Mutational analysis of a nanobody against a short subunit dehydrogenase

The target is a short subunit dehydrogenase from Hyphomicrobiales.

Target sequence, possibly one domain of the protein: MIKDKVIIITGASSGIGEATAKQLASKGGKVVLGARRIDKLKQISEDIVAAGGQAVYQELDVTNPAHSKAIAALAQESFGRVDAIFLMPASCRHRRFRPLR

Starting nanobody, numbered sequentially like the target: EVQLVESGGGLVRAGGSLRLSCAASLRPSDFINARFGWFRQDPGKEREFVAAIMWIGSRTSYPDSVKGRFTISKDNARNAVYLQMNNLKPEDTAVYYCAVRDPSKPDPDGYEYWGQGTQVTVSS

The two are predicted to dock like this:
């Protein structure tokens, strides 16, 4: 059940990342979008919110541990938890799922 | 440019209540994940965090010194944030500031935009 789950999505500005974020939000997920391209993240987040979903976003360079800490803090500040991390590369890389407990 | 205007300060007896307002010039689309805060400062002291609210998700945060007495809230239609202050004490006397940050960049520490402040004075 996706409803009320808080999901961090890396590579969220990619086509697959955007489609995943919008689908999760349409199912009641609360999405936290990370990627290098802030302008693209803003547009995706606006689309989600306009459709009645919940999204926040932050610049994320996955090679920078400080960015990973910061986006986790944003998820906590905005929604109070982190249920999963979807690792979607900016280019065609295999997806990984990393549920948090 | 983001502008914040506080109002609602004044003189009140201990045990009384005040409601502060912060009118913001930003639109939600400008800072979709904006974090608003209230801070207070006595002359000669460092600014003290009082309350915060995330615009999306509406989560709130308070230090122990005001928890249970102060409530932050928002009004999407008016682009406004409020601080309801109940059971006021003389030590709550301070200038109260509204502030906002845009956490779209991963620098979490600073608030970028500040209001000019509104005086709250609590008499014994």
């Amino acid at each position: 059940m996706i409803k009320d789950k808080v999901i961090i999505i890396t590579g969220a500005s990619s086509g697959i990342g955007e489609a995943t974020a919008k689908q999760l939000a349409s199912k009641g997920g609360k999405v936290v979008l990370g990627a290098r391209r802030i302008d693209k993240l803003k547009q995706i987040s606006e689309d989600i919110v306009a459709a009645g979903g919940q999204a926040v976003y932050q610049e994320l360079d996955v090679t920078n541990p400080a960015h990973s800490k910061a986006i986790a803090a944003l998820a906590q500040e905005s929604f109070g938890r982190v249920d999963a991390i979807f690792l979607m590369p900016a280019s065609c890389r295999h997806r990984r799922f990393r549920p948090l407990r | 440019e983001v502008q914040l205007v506080e109002s609602g300060g004044g003189l009140v007896r201990a045990g009384g209540s005040l409601r502060l307002s912060c009118a913001a010039s930003l639109r939600p689309s400008d800072f979709i994940n904006a974090r608003f805060g209230w801070f207070r400062q006595d002359p000669g002291k460092e600014r003290e965090f009082v309350a915060a609210i995330m615009w999306i998700g509406s989560r709130t945060s308070y230090p122990d010194s005001v928890k249970g007495r102060f409530t932050i809230s928002k009004d999407n239609a008016r682009n406004a944030v409020y601080l309801q202050m109940n059971n006021l004490k003389p030590e709550d006397t301070a200038v109260y500031y509204c502030a906002v940050r845009d956490p779209s960049k991963p620098d979490p520490d600073g608030y970028e935009y500040w209001g000019q402040g509104t005086q709250v004075t609590v008499s014994s």

All complexes described here are computed models, and the binding outcomes drawn from them are predictions, not measurements.

(1) Consider R59K. Predicted binding is essentially unchanged, and the starting design remains the incumbent, the best so far. In CDR2, Arg59 hydrogen-bonds to the backbone of target Gln76 and lies against Glu77 through Gly80. Lysine loses that bond and the Phe79 contact, perhaps offset by a new hydrogen bond from binder Ser29 to target Lys42.

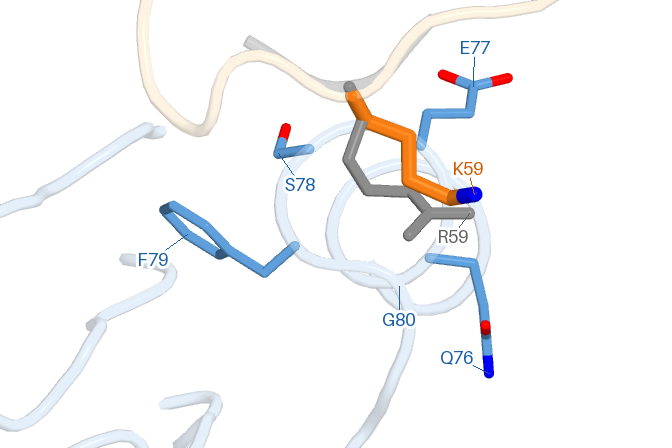
R59K beside target Gln76 through Gly80, with the old side chain gray, the new one orange and target residues blue. These views use one predicted model apiece and draw its polar contacts as dashes; only those that persist from model to model count as bonds in the text.

(2) Once I56F is introduced, the binder is predicted to bind more loosely, and the mutation is dropped. Ile56 in CDR2 rests against the hydrophobic target residues Val56 and Phe79. The mutant cannot be placed reliably, so a poor fit of the larger ring in this version of the loop is only an inference.

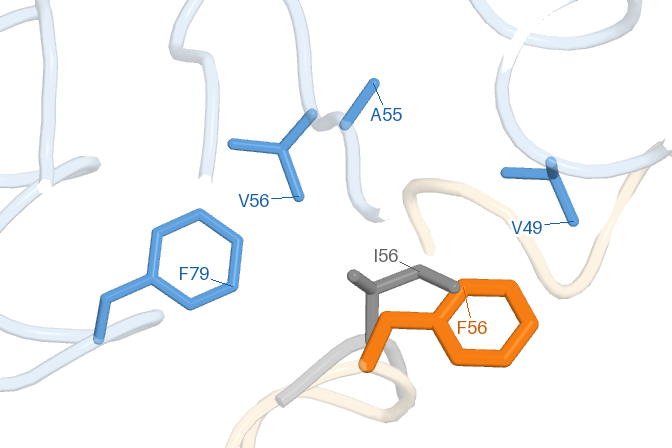
I56F with target Val49, Ala55, Val56 and Phe79.

(3) For D30E with R101W, the prediction is a regression from the incumbent, which stays. Asp30 in CDR1 only grazes target Lys42, whereas Arg101 in CDR3 forms a salt bridge with target Glu77. Losing that charge pair is a plausible cause, but the mutant's pose is uncertain and neither mutation is tested alone.

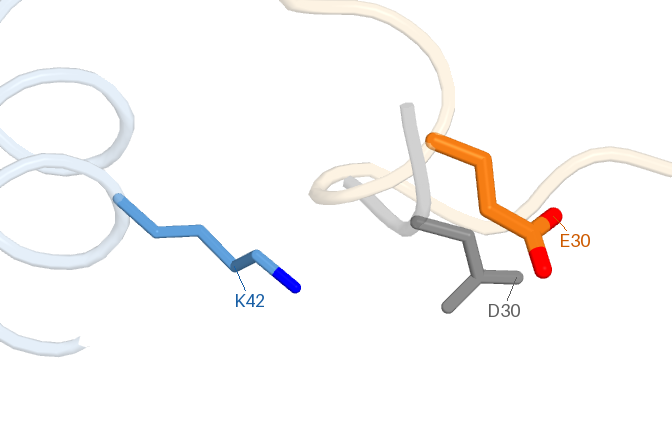
D30E near target Lys42.

(4) Take M54F with I56F. Predicted binding is about the same, and neither is kept. In CDR2, Phe54 retains methionine's contacts with target Glu77 and Ser78 and adds Leu74, while binder residue 56 shifts from target Val56 and Phe79 to Val49. Since I56F alone is unfavorable, M54F appears to compensate, possibly through the added hydrophobic contact.

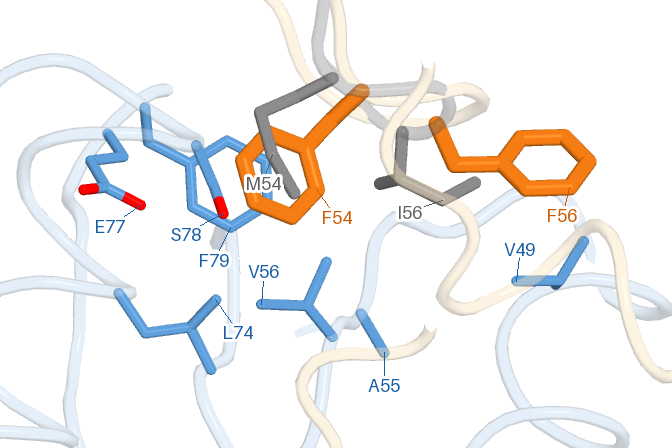
M54F and I56F with target Val49, Val56, Leu74, Glu77, Ser78 and Phe79.

(5) With S29D, M54K, G57L and S104V in place, modelled binding is far weaker, and all are discarded. In the incumbent, Ser29 and Gly57 merely brush the target, Met54 contacts target Glu77 and Ser78, and Ser104 touches target Tyr57 and pairs its backbone with that of Glu59. The mutant has no dependable pose, and no single mutation can be blamed.

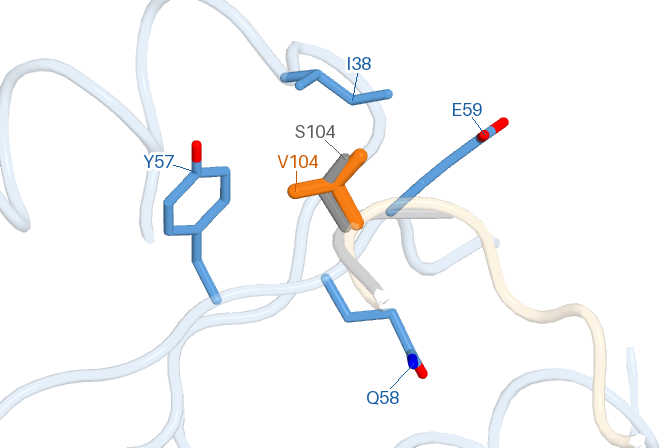
S104V with target Ile38, Tyr57, Gln58 and Glu59.

(6) For N33Y, the computed result is a step back, so asparagine stays. Asn33 in CDR1 sits against target Tyr57 and hydrogen-bonds to its backbone. The mutant's placement is unresolved, but tyrosine is probably too large for a position so close to the target's strand.

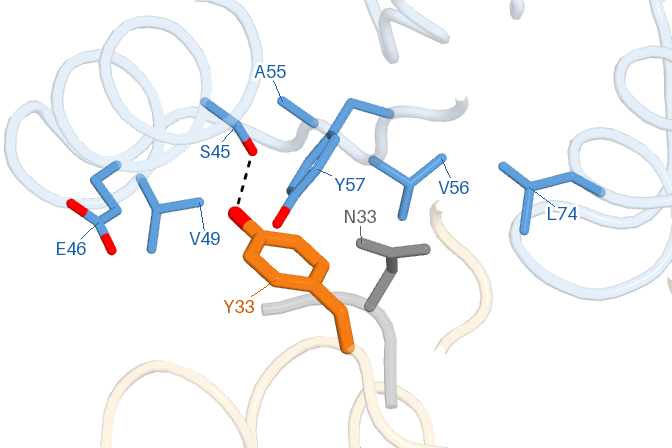
N33Y with target residues including Val49, Val56 and Tyr57.

(7) Consider K105S. It greatly improves predicted binding, and the mutant becomes the incumbent. Lys105 in CDR3 leans on target Ile38, whereas serine makes no persistent contact here. Elsewhere, binder Ser29 gains contact with target Lys42 and backbone hydrogen bonds to Glu46 and Tyr57. Binder Pro103 loses its hold on target Gln58 and Leu74, and binder Ser104 leaves target Tyr57. Removing the long, charged side chain may let the binder settle differently.

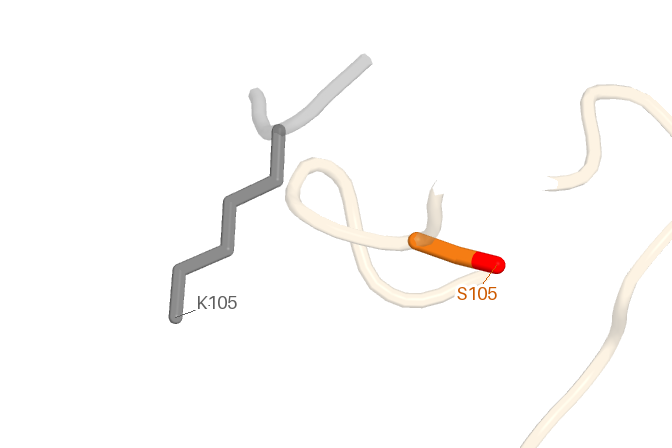
K105S, with the earlier binder superimposed on the mutant's pose and no target residue close enough to draw.

(8) Once D30S, M54I, G57S and P103L are introduced, the binder is predicted to bind more tightly, and all are carried forward. In CDR2, Ser57 hydrogen-bonds to the backbone of target Ser78 and contacts Phe79, where glycine only skimmed the surface. In CDR3, Leu103 reaches target Leu74 and Glu77, where proline grazed Gln58. Binder Ile54 keeps methionine's partners, Ser30 has no stable contact, and Ser29 loses its grip on target Lys42 and Glu46. The added contacts plausibly explain the gain, although no mutation is isolated.

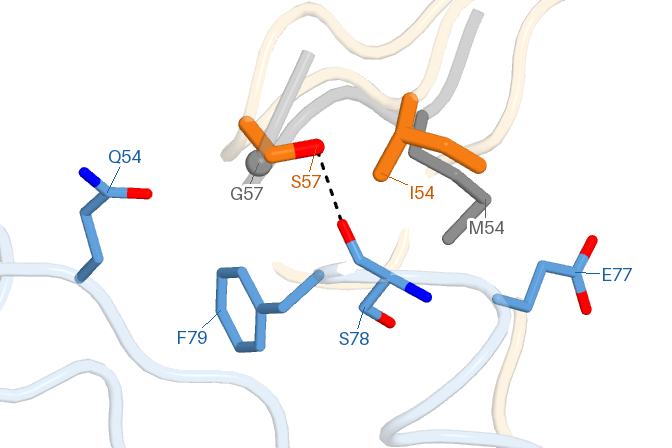
M54I and G57S with target Gln54, Glu77, Ser78 and Phe79.

(9) For S30G with N33S, the prediction is no real change, and the incumbent stands. Binder residue 30 still lacks a lasting contact, while Ser33 reproduces asparagine's packing and hydrogen bond to the backbone of target Tyr57. Together with N33Y, this suggests that the position suits small polar side chains.

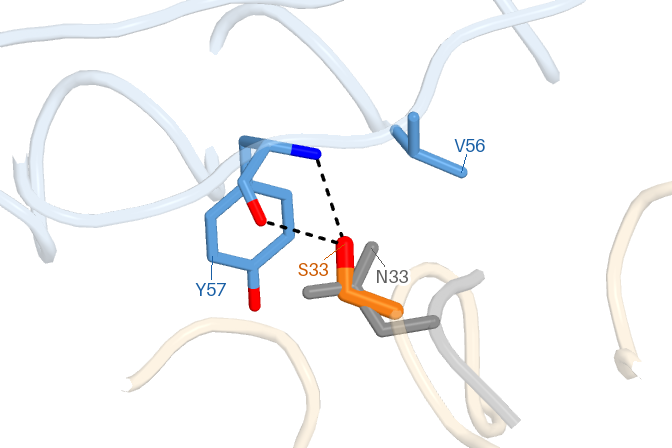
N33S beside target Val56 and Tyr57.

(10) Take R35F, S57G, R59T and S104R. Together they sharply weaken predicted binding and are rejected. The set removes binder Arg35, which forms a salt bridge with target Glu77, and the binder Ser57 and Arg59 side chains, which bond to the target backbone at Ser78 and Glu77. It also enlarges binder Ser104 beside target Gln58. Any of these could matter, and the mutant yields no reliable pose.

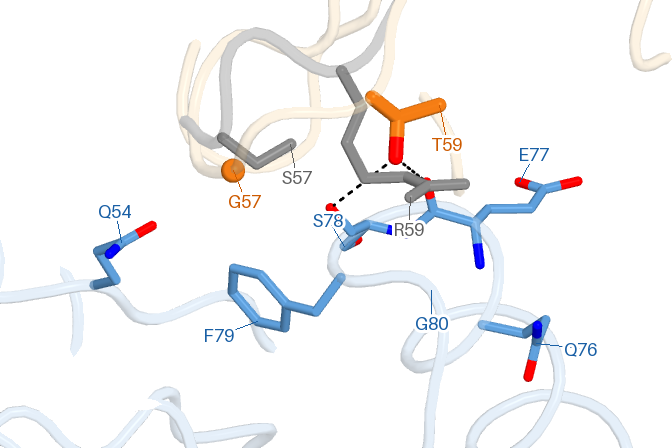
R59T and S57G with target Gln54 and Gln76 through Gly80.

(11) With S29G in place, the binder is expected to bind as before, and serine is retained. Ser29 in CDR1 now only brushes target Glu46, and glycine is similarly marginal near target Lys42, Glu46 and Tyr57. The side chain apparently contributes little in this incumbent.

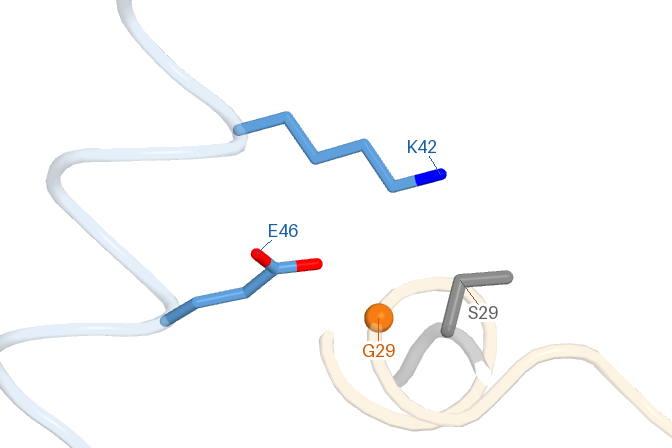
S29G near target Lys42 and Glu46.

(12) For I56A, computed binding is level with the incumbent, which stays. Binder Ile56 contacts target Val49, Gln54 and Phae79. Alanine keeps Phe79 and uses its backbone to hydrogen-bond to Gln54, while binder Ser29 gains a hydrogen bond to target Glu46. These polar gains may balance the lost packing.

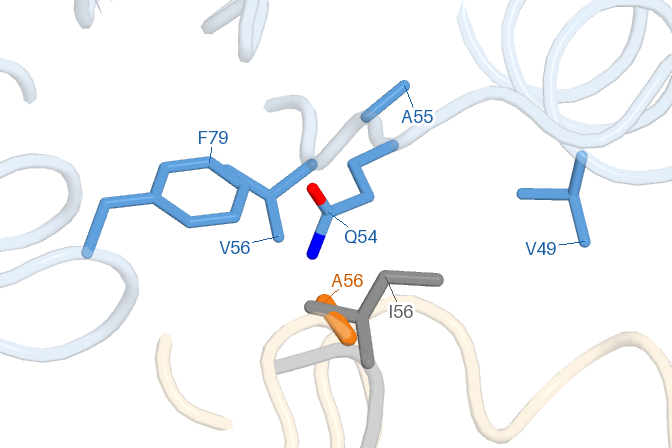
I56A with target Val49, Gln54, Ala55, Val56 and Phe79.

(13) Consider S29D, S30Y, R35Y and S57T. They greatly reduce predicted binding and are not kept. Binder Asp29 gains a salt bridge to target Lys42, while binder Tyr30 makes no stable contact and Thr57 preserves serine's interactions. However, binder Tyr35 loses arginine's salt bridge to target Glu77, and binder Ile56 loses target Gln54 and Phe79. These losses probably outweigh the new charge pair.

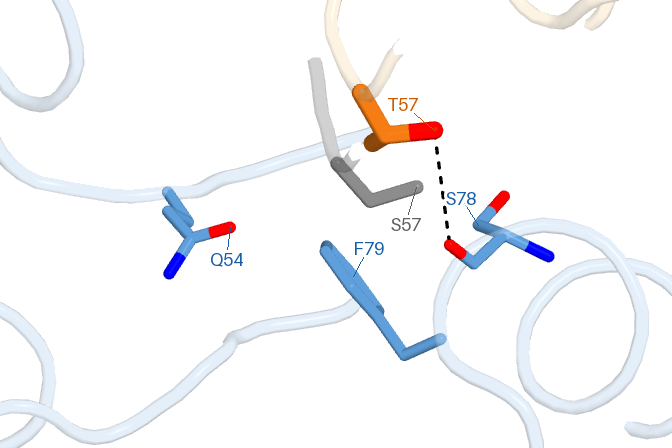
S57T with target Gln54, Ser78 and Phe79.

(14) Once F31L and A34F are introduced, modelled binding is tighter, and this mutant becomes the incumbent. Neither CDR1 position holds a contact with the target before or after, so contacts do not explain the gain. An indirect effect on loop shape is possible.

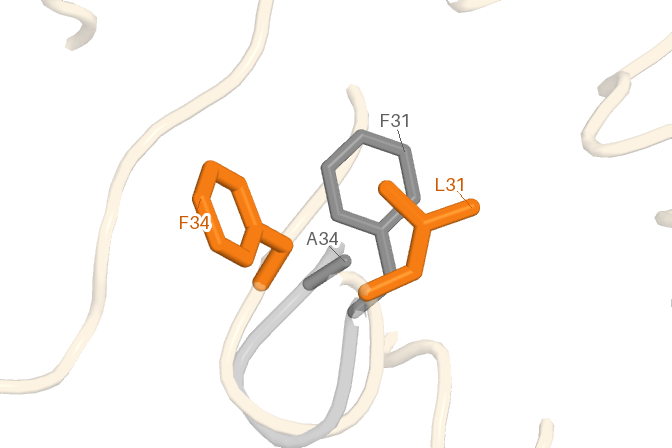
F31L and A34F, with no target residue close enough to draw.

(15) For L103Y, the prediction is a tie with the incumbent, so leucine stays. Both CDR3 residues contact target Leu74 and bond through their backbone to target Gln58. Tyrosine adds packing and a hydrogen bond with target Glu77, while binder Arg59 loses contact with target Ser78. The ring seems to fit without net benefit.

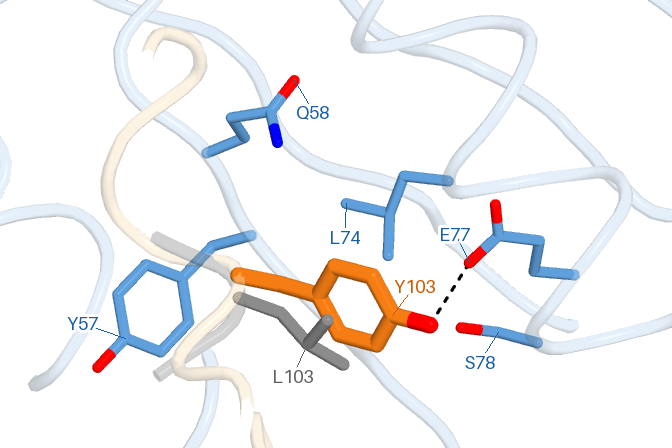
L103Y with target Tyr57, Gln58, Leu74, Glu77 and Ser78.

(16) Take R35K with P106V. The pair leaves predicted binding much the same and is not retained. Binder Lys35 preserves the salt bridge to target Glu77, and binder Val106 covers target Gln58, Glu59 and His67 as proline does. Conserving positive charge at one site and compact nonpolar shape at the other appears sufficient.

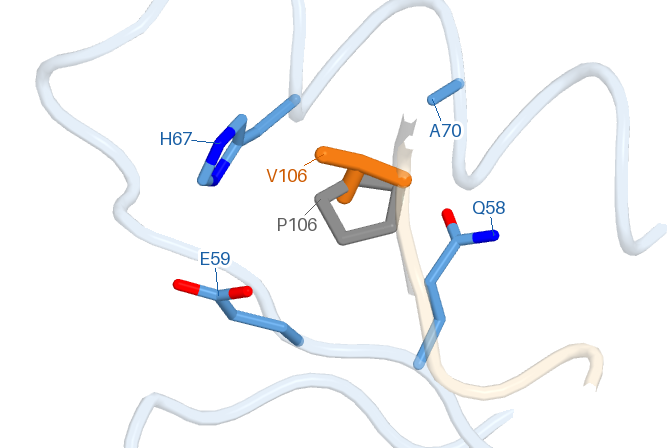
P106V with target Gln58, Glu59, His67 and Ala70.

(17) With S29W, N33I, R35Y and S104T in place, the binder is predicted to bind far more loosely, and the incumbent stands. The set enlarges the peripheral binder Ser29, removes the side chains that bond to target Tyr57 and Glu77, and adds a branch to binder Ser104 beside target Ile38 and Tyr57. The lost polar groups are plausible causes, but no trustworthy pose supports that reading.

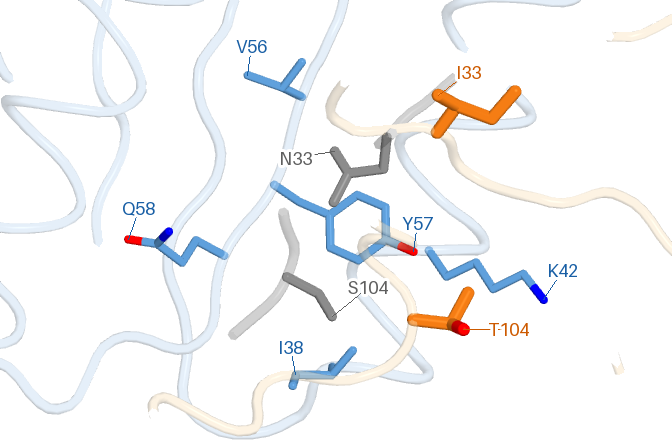
S104T and N33I, superimposed on the earlier design's pose, with target Ile38, Lys42, Val56, Tyr57 and Gln58.

The best design overall is mutant 14, which carries D30S, F31L, A34F, M54I, G57S, P103L and K105S. Its interface is modelled with confidence, and its predicted binding is far better than that of the start.

Final sequence: EVQLVESGGGLVRAGGSLRLSCAASLRPSSLINFRFGWFRQDPGKEREFVAAIIWISSRTSYPDSVKGRFTISKDNARNAVYLQMNNLKPEDTAVYYCAVRDLSSPDPDGYEYWGQGTQVTVSS

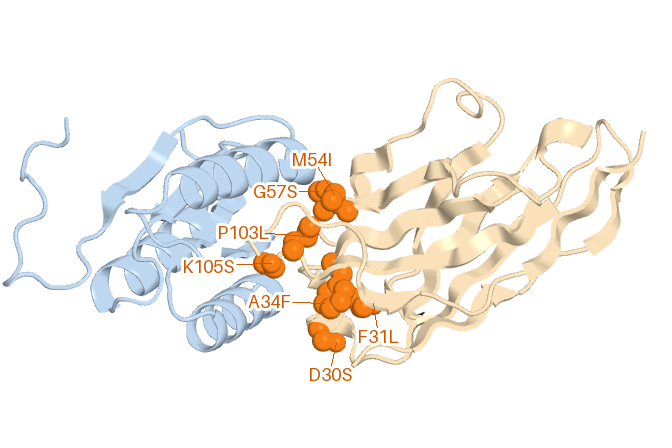
The final complex, with the target pale blue, the binder pale orange and side chains that differ from the start as orange spheres.

The predictions favor a binder that engages both the target strand from Gln54 to Glu59 and the helix end around Glu77. Along the strand, they favor a small polar residue at binder position 33, asparagine or serine, to bond with the backbone of target Tyr57. Binder residues 103 to 105 supply backbone hydrogen bonds to target Gln58 and Glu59, with proline or valine at binder 106 packed alongside. Serine in place of lysine at binder 105 is the only gain traced to a single mutation.

At the helix end, the models favor arginine or lysine at binder 35 opposite target Glu77, and leucine or tyrosine at binder 103 against target Leu74. In CDR2, a hydrophobic residue at 54 covers target Glu77 and Ser78, while binder Ser57 and Arg59 bond to the target backbone, although lysine is tolerated at 59. Binder Ile32 and Ile56 pack around target Val49, with alanine acceptable at 56. Binder Leu31 and Phe34 are favored as a pair despite lacking stable target contacts.

The predictions disfavor tyrosine at binder 33, phenylalanine at 56 on its own, and combinations that replace Arg35 or Arg101 with an aromatic residue. Added contacts alone do not reliably improve predicted binding, and preserving the polar links to the target's strand and Glu77 appears to matter more.